# Mutating a minibinder against SecB

The target was the preprotein translocase subunit SecB from Pseudoalteromonas.

Target sequence: MNIQLCDSRVQSLNISRSAEAKDTDGEIVHFATKFGFKPDLENNYFICFELVVETPCGSSVDVQYESMFYTDEIISEEFQSSPFAMINSPAIAYPFLRAYISTLLTLSGLESVVLPTINFQAMYKDHIASNN

Starting binder sequence: NNYYIVMIVELTSRKKRKGGKIYLTLEKRITEFDKKGNPKVYEAEEDLELDEGDDVDEAIVQFLKDN

Co-folded model of the target and the binder:
């Protein structure tokens, strides 16, 4: 089974700037990955990243970033919970989100926040193995 | 657009620098949905105190390995 990233889209973006430079209680990064499938799509699926960042200066960014994947074999129920779907897909797409956010913050004149390194294999391994 | 969600994985990190220390709070939540749409949730949380020279990314990786 081979998967390919086909397209990435910003589904929504909200930036809220502090009117004054303030040192808040540090930075907050909330990161959510949603794995979505359509009943009628046999060779495509998508991952939606939701990212909320609060910078130390009190500005915030809320992004919904969607990545669509193509599969060279028909998607099964087993695939939907497989390591390919749950580890490889986000591992391929996440670097693009990191680059987008870094660029967005820089070009928006916001304080740089480095997104955490995420090991998707570590994040899912026990849940994938125990899903019966 | 008839999408269905089979899983949601969440990671939250809160990082605060004070007095030469880094205070890090990490939260992980995995929500799996069965065929009927019923959720099954796993949650983990850890508070860490690190020195300024410590590797925050390595601490996050270790948290994910342990939980």
């Amino acid at each position: 089974m081979n998967i390919q990233l086909c397209d990435s889209r910003v589904q929504s973006l909200n930036i809220s700037r502090s009117a004054e430079a303030k040192d808040t209680d540090g930075e907050i990064v909330h990161f959510a990955t949603k794995f979505g499938f359509k009943p009628d799509l046999e060779n495509n699926y998508f991952i939606c990243f939701e990212l909320v960042v609060e910078t130390p200066c009190g500005s915030s960014v809320d992004v919904q970033y969607e990545s669509m994947f193509y599969t060279d074999e028909i998607i099964s129920e087993e695939f939907q919970s497989s390591p390919f779907a749950m580890i490889n897909s986000p591992a391929i797409a996440y670097p693009f989100l990191r680059a987008y956010i870094s660029t967005l913050l820089t070009l928006s004149g916001l304080e740089s926040v480095v997104l955490p390194t995420i090991n998707f294999q570590a994040m899912y391994k026990d849940h994938i193995a125990s899903n019966n | 657009n008839n999408y269905y969600i089979v899983m949601i994985v969440e990671l939250t990190s809160r990082k605060k620098r004070k007095g030469g220390k880094i205070y890090l709070t990490l939260e992980k939540r995995i929500t799996e949905f069965d065929k009927k749409g019923n959720p099954k949730v796993y949650e983990a949380e850890e508070d860490l105190e690190l020195d300024e020279g410590d590797d925050v990314d390595e601490a996050i990786v270790q948290f994910l390995k342990d939980n």

None of these binders was made or assayed, so every structure and binding outcome here is a prediction.

## 1. I5M and L64I

The first variant, I5M with L64I, left computed binding about where it started. Methionine lay against the target's K34, as isoleucine had. On the binder's helix, I64 kept the contact with target M123 and added A122, but some packing along the binder's first strand was lost. The starting design remained the current lead.

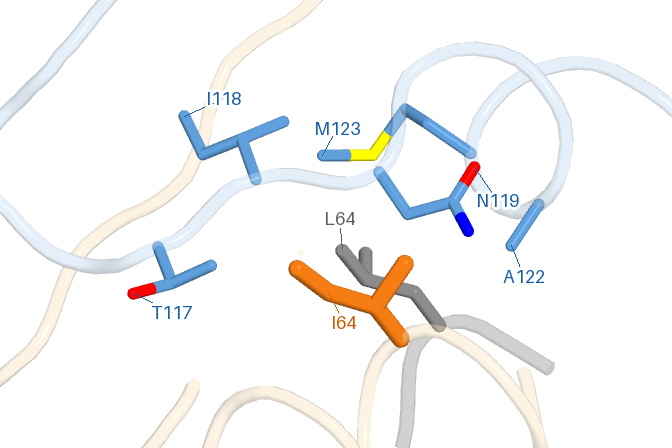
L64I near target A122 and M123, with the old side chain in gray, the new one in orange and target residues in blue. The close-ups each come from a single predicted structure, whose polar contacts are dashed; some don't hold up in repeat predictions, and the text doesn't count them.

## 2. R14E and K35R

With R14E and K35R, the modelled interaction hardly changed, and neither was kept. Position 14, on the first strand, rested against target I28 with either charge. In a binder loop, R35 gave up the salt bridge that lysine had made with target E77, suggesting that this ion pair contributed little.

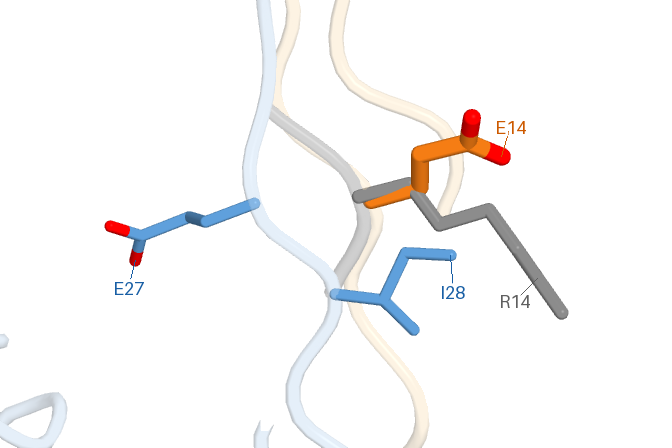
R14E beside target E27 and I28.

## 3. E10Y and I30A

Computed binding went down with E10Y and I30A. Tyrosine still lay over target H30 and A32, and alanine, on the binder's second strand, still reached target H127. Binder M7 and E32 even gained contacts with H127, so the contacts did not explain the decline.

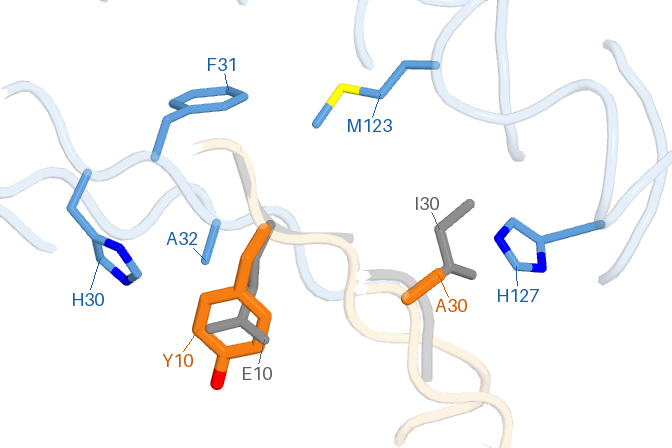
E10Y and I30A with target H30, A32 and H127.

## 4. Y4L and L11H

Pairing Y4L with L11H made the modelled interaction stronger. Both first-strand positions kept their backbone hydrogen bonds. Leucine still touched target P39 but lost tyrosine's packing against F37, K38 and Q80, along with its hydrogen bond to Q80. Histidine added packing against target F31, plausibly a favorable meeting of two rings, though either mutation could have driven the gain. This variant became the current lead.

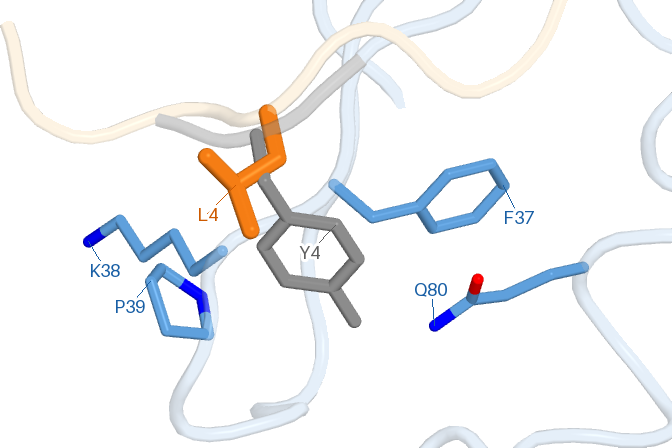
Y4L among target F37, K38, P39 and Q80.

## 5. N2H and K35E

Two loop mutations, N2H and K35E, made little difference to computed binding and were dropped. Position 2 only grazed target F37, K38 and P39 before and after. Glutamate at 35 lost the salt bridge to target E77 and found no lasting partner, another sign that the bridge was dispensable.

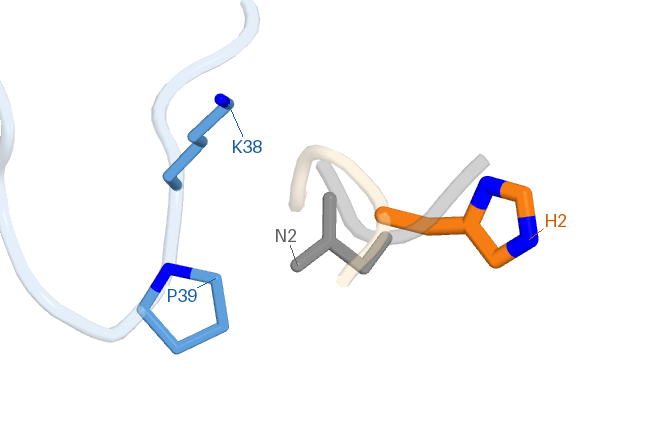
N2H near target K38 and P39.

## 6. S13M and Y42R

The modelled interaction held roughly steady with S13M and Y42R. Methionine kept the backbone hydrogen bond to target V29 and added side-chain packing there. On the binder's third strand, arginine lost tyrosine's contact with target H127. The gain and loss may have offset each other, and the current lead stood.

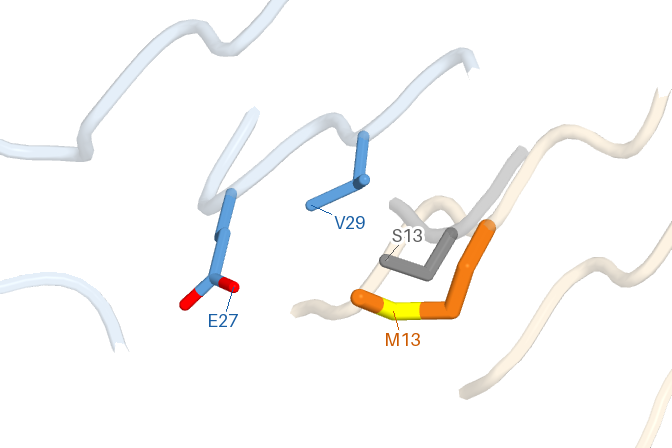
S13M beside target E27 and V29.

## 7. E10Q and K15Y

E10Q and K15Y sent computed binding sharply down. Glutamine stayed against target H30 and A32, while tyrosine kept the backbone bond to target E27 and packed against it. These contacts gave no clear cause. Each mutation removed a charge, however, so poorer electrostatic matching near H30 or E27 was one possibility.

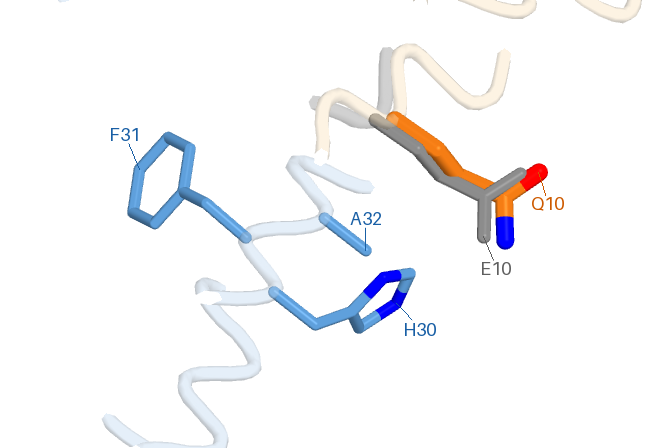
E10Q with target H30, F31 and A32.

## 8. I5P and K35E

The modelled interaction got weaker with I5P and K35E. Isoleucine had packed against target K34 and F46, whereas proline only skimmed F35 and G36. Proline lacks a backbone NH and fits poorly in most strands, making it the likelier cause, especially as variant 5 had tolerated K35E. Here, though, binder E35 sat close to target E77, so repulsion may have contributed.

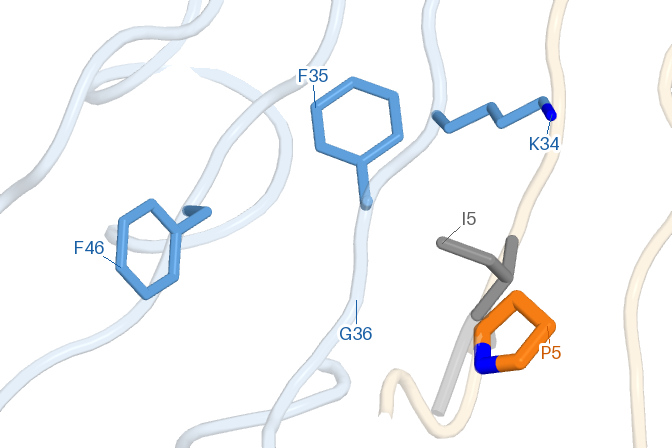
I5P near target K34, F35, G36 and F46.

## 9. Y3V and I8M

After Y3V and I8M, computed binding fell. Binder Y3 had reached from its loop to target G36, F37, K38, Y45 and F46, and hydrogen-bonded to N44. Valine retained only G36 and K38, probably being too short for the aromatic patch. Methionine at 8 kept the contact with target K34, but its share of the decline could not be separated out.

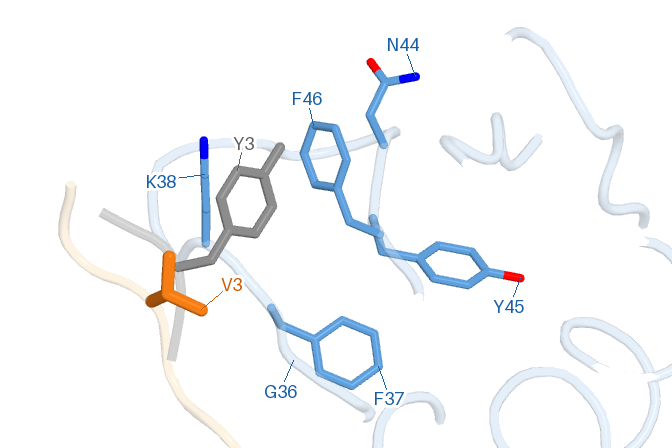
Y3V with target F37, K38, N44, Y45 and F46.

## 10. K28Q and L64E

K28Q with L64E left the modelled interaction essentially unchanged, and neither was carried forward. On the binder's second strand, glutamine lost lysine's packing against target M123 and its hydrogen bond to that residue's backbone. Glutamate on the helix also let go of M123. These contacts from outside the first strand therefore seemed secondary.

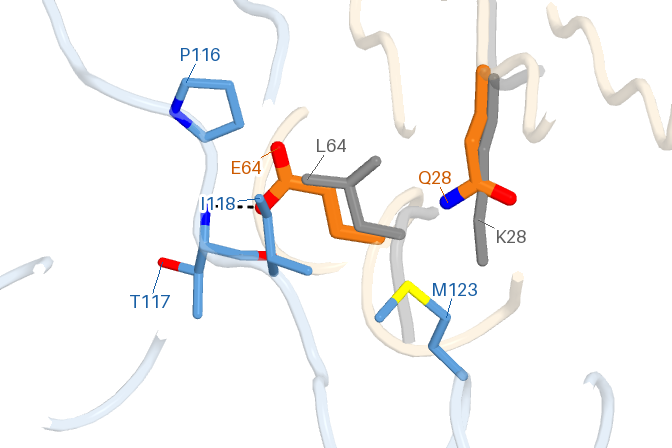
L64E and K28Q near target P116, T117, I118 and M123.

## 11. I8F and K16H

Combining I8F and K16H made the modelled interaction much weaker. Phenylalanine touched target A32 as well as K34, but histidine largely lost lysine's contact with the acidic target residue D25. Elsewhere, binder L4 came off target P39 and the salt bridge to target E77 disappeared. The bulky ring may have shifted the strand, or the lost positive charge may have mattered.

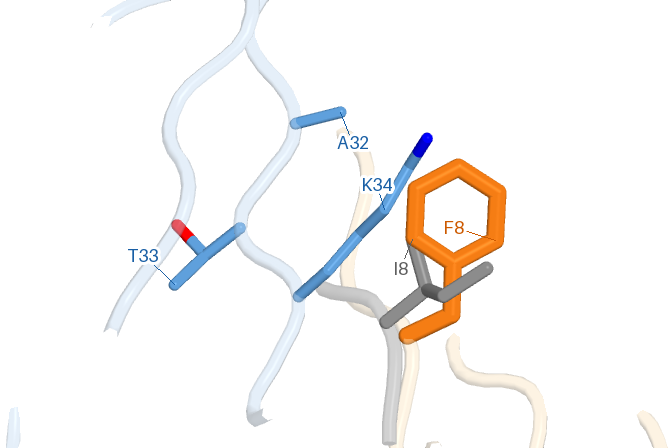
I8F beside target A32, T33 and K34.

## 12. V9H and S13A

Computed binding went up with V9H and S13A. Valine had packed only against target Y124, while histidine reached M86 and M123 too, suggesting that its ring better filled the space among these side chains. The backbone bonds from position 9 to target T33 and from 13 to target V29 persisted. Although the new contacts pointed toward H9, the mutations were not separated, and both entered the current lead.

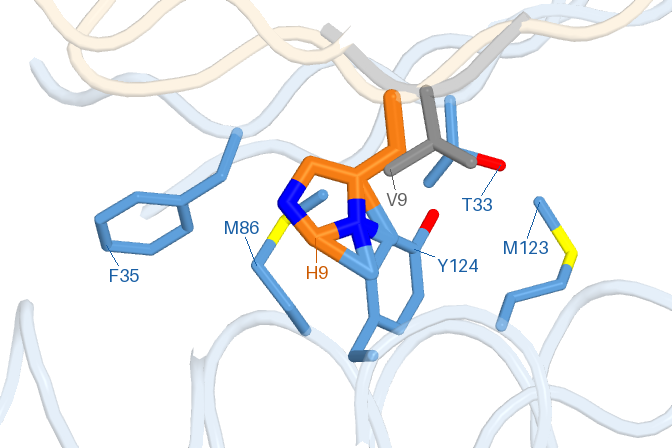
V9H among target T33, F35, M86, M123 and Y124.

## 13. I8L and R14I

The next pair, I8L and R14I, weakened the modelled interaction. Leucine still met target K34 and isoleucine still met target I28. The only contact lost was between binder V61 and target N119, leaving the cause unclear. Position 8 may have preferred isoleucine because branching next to the backbone suits a strand.

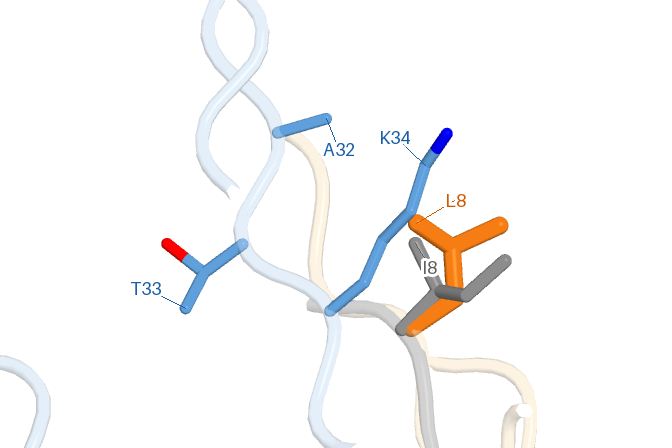
I8L with target A32, T33 and K34.

## 14. R14N and L64F

R14N and L64F brought computed binding down. Asparagine preserved the contact with target I28, but phenylalanine lost leucine's packing against target M123 and only brushed P116. Along the first strand, some contacts appeared while others vanished, including binder H9 with target M86 and binder E10 with target A32. The binder may have settled into a poorer fit.

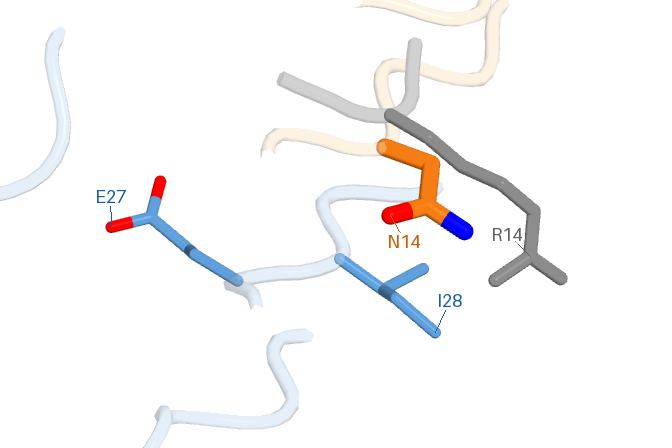
R14N beside target E27 and I28.

## 15. H11Y and K65R

With H11Y and K65R, the modelled interaction grew stronger. Histidine had packed against target F31 alone, whereas tyrosine spanned V29, F31, I118 and M123. It kept the backbone pairing with F31 and added a backbone hydrogen bond with target H30. On the helix, arginine loosened lysine's contact with target A122. A larger ring filling a hydrophobic pocket seemed the likelier explanation, though it was not tried alone. Both mutations joined the current lead.

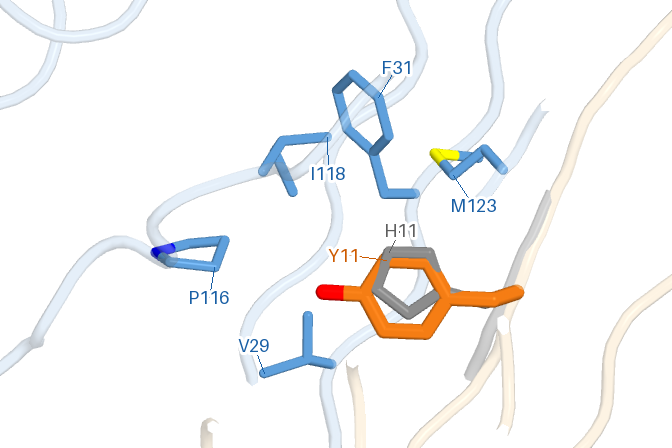
H11Y among target V29, F31, I118 and M123.

## 16. H9V and E10L

Computed binding dropped steeply with H9V and E10L. Restoring valine gave up target F35 and M86, keeping Y124 and picking up M123. Leucine covered target H30 and A32 as glutamate had, but without its charge, and binder Y11 lost its hydrogen bond with H30. Both mutations could have contributed.

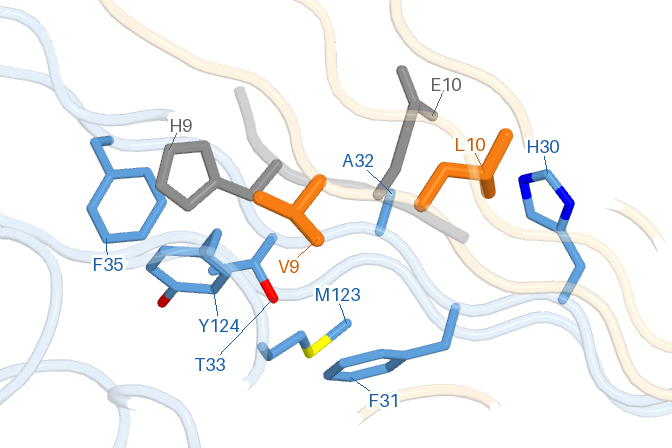
H9V and E10L with target H30, A32, F35, M123 and Y124.

## 17. I8M and E10Q

Together, I8M and E10Q left the modelled interaction far weaker. Both positions kept their target neighbors, K34 for methionine and H30 and A32 for glutamine. However, binder Y11 lost its packing against target I118 and its bond with H30, and binder Y3 lost target F37. Modest substitutions may thus have unsettled the aromatic residues elsewhere along the interface.

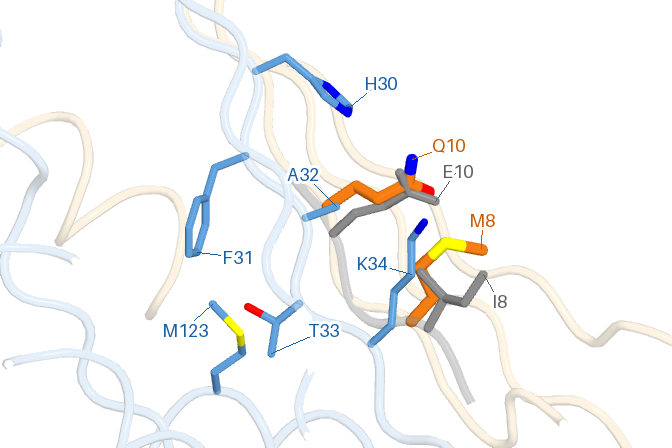
E10Q and I8M with target H30, A32 and K34.

## 18. E10L and L64K

E10L and L64K lowered computed binding by a wide margin. Leucine kept target A32 but lost H30, and lysine on the helix no longer packed against target A122. Binder Y3, L4 and I5 also shed contacts, and a new salt bridge from binder K28 to target D126 evidently did not compensate. Given the earlier variants, losing E10 was the stronger suspect.

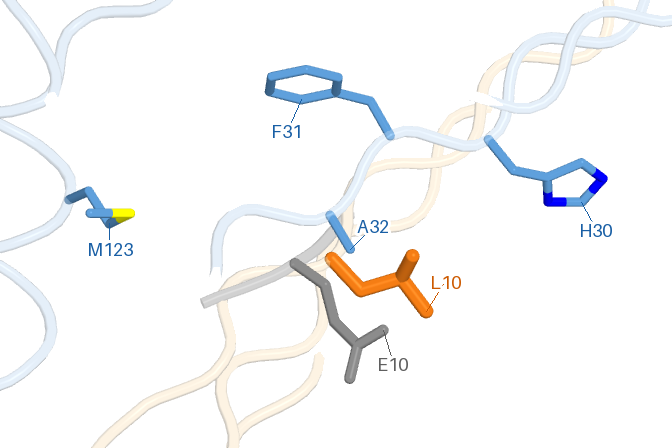
E10L near target H30, F31 and A32.

## What SecB wants from a binder

Variant 15 was the best design overall, with a confidently predicted interface and much stronger computed binding than the start. It carried Y4L, V9H, L11Y (by way of histidine), S13A and K65R.

Final binder sequence: NNYLIVMIHEYTARKKRKGGKIYLTLEKRITEFDKKGNPKVYEAEEDLELDEGDDVDEAIVQFLRDN

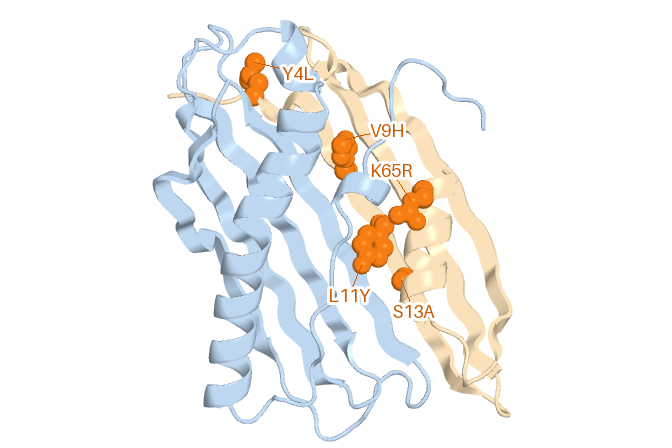
The final complex, with the target in pale blue, the binder in pale orange and side chains that differ from the start as orange spheres.

The predictions favored a long binder strand, from position 4 to 15, hydrogen-bonded backbone to backbone with the target from F37 back to E27. Along it they favored rings that could reach hydrophobic patches: tyrosine at 11 against target V29, F31, I118 and M123, and histidine at 9 against target F35, M86 and Y124. Just before the strand, tyrosine at 3 covered target F37, Y45 and F46. Leucine sufficed at 4, and alanine at 13.

Between the rings, the predictions favored keeping isoleucine at 8 beside target K34 and glutamate at 10 beside target H30 and A32. Every variant that replaced either had weaker computed binding, even when the immediate contacts survived. Because mutations always came in pairs, these preferences remained inferences.

The changes to avoid, by the same predictions, were proline at 5, a small side chain at 3 and any of the substitutions tried at 8 and 10. Replacing binder K15 or K16, near the target's acidic E27 and D25, also accompanied large losses, though only alongside mutations at 10 or 8. Binder positions 2, 28, 35 and 42 looked more forgiving, while 14 and 64 gave mixed results.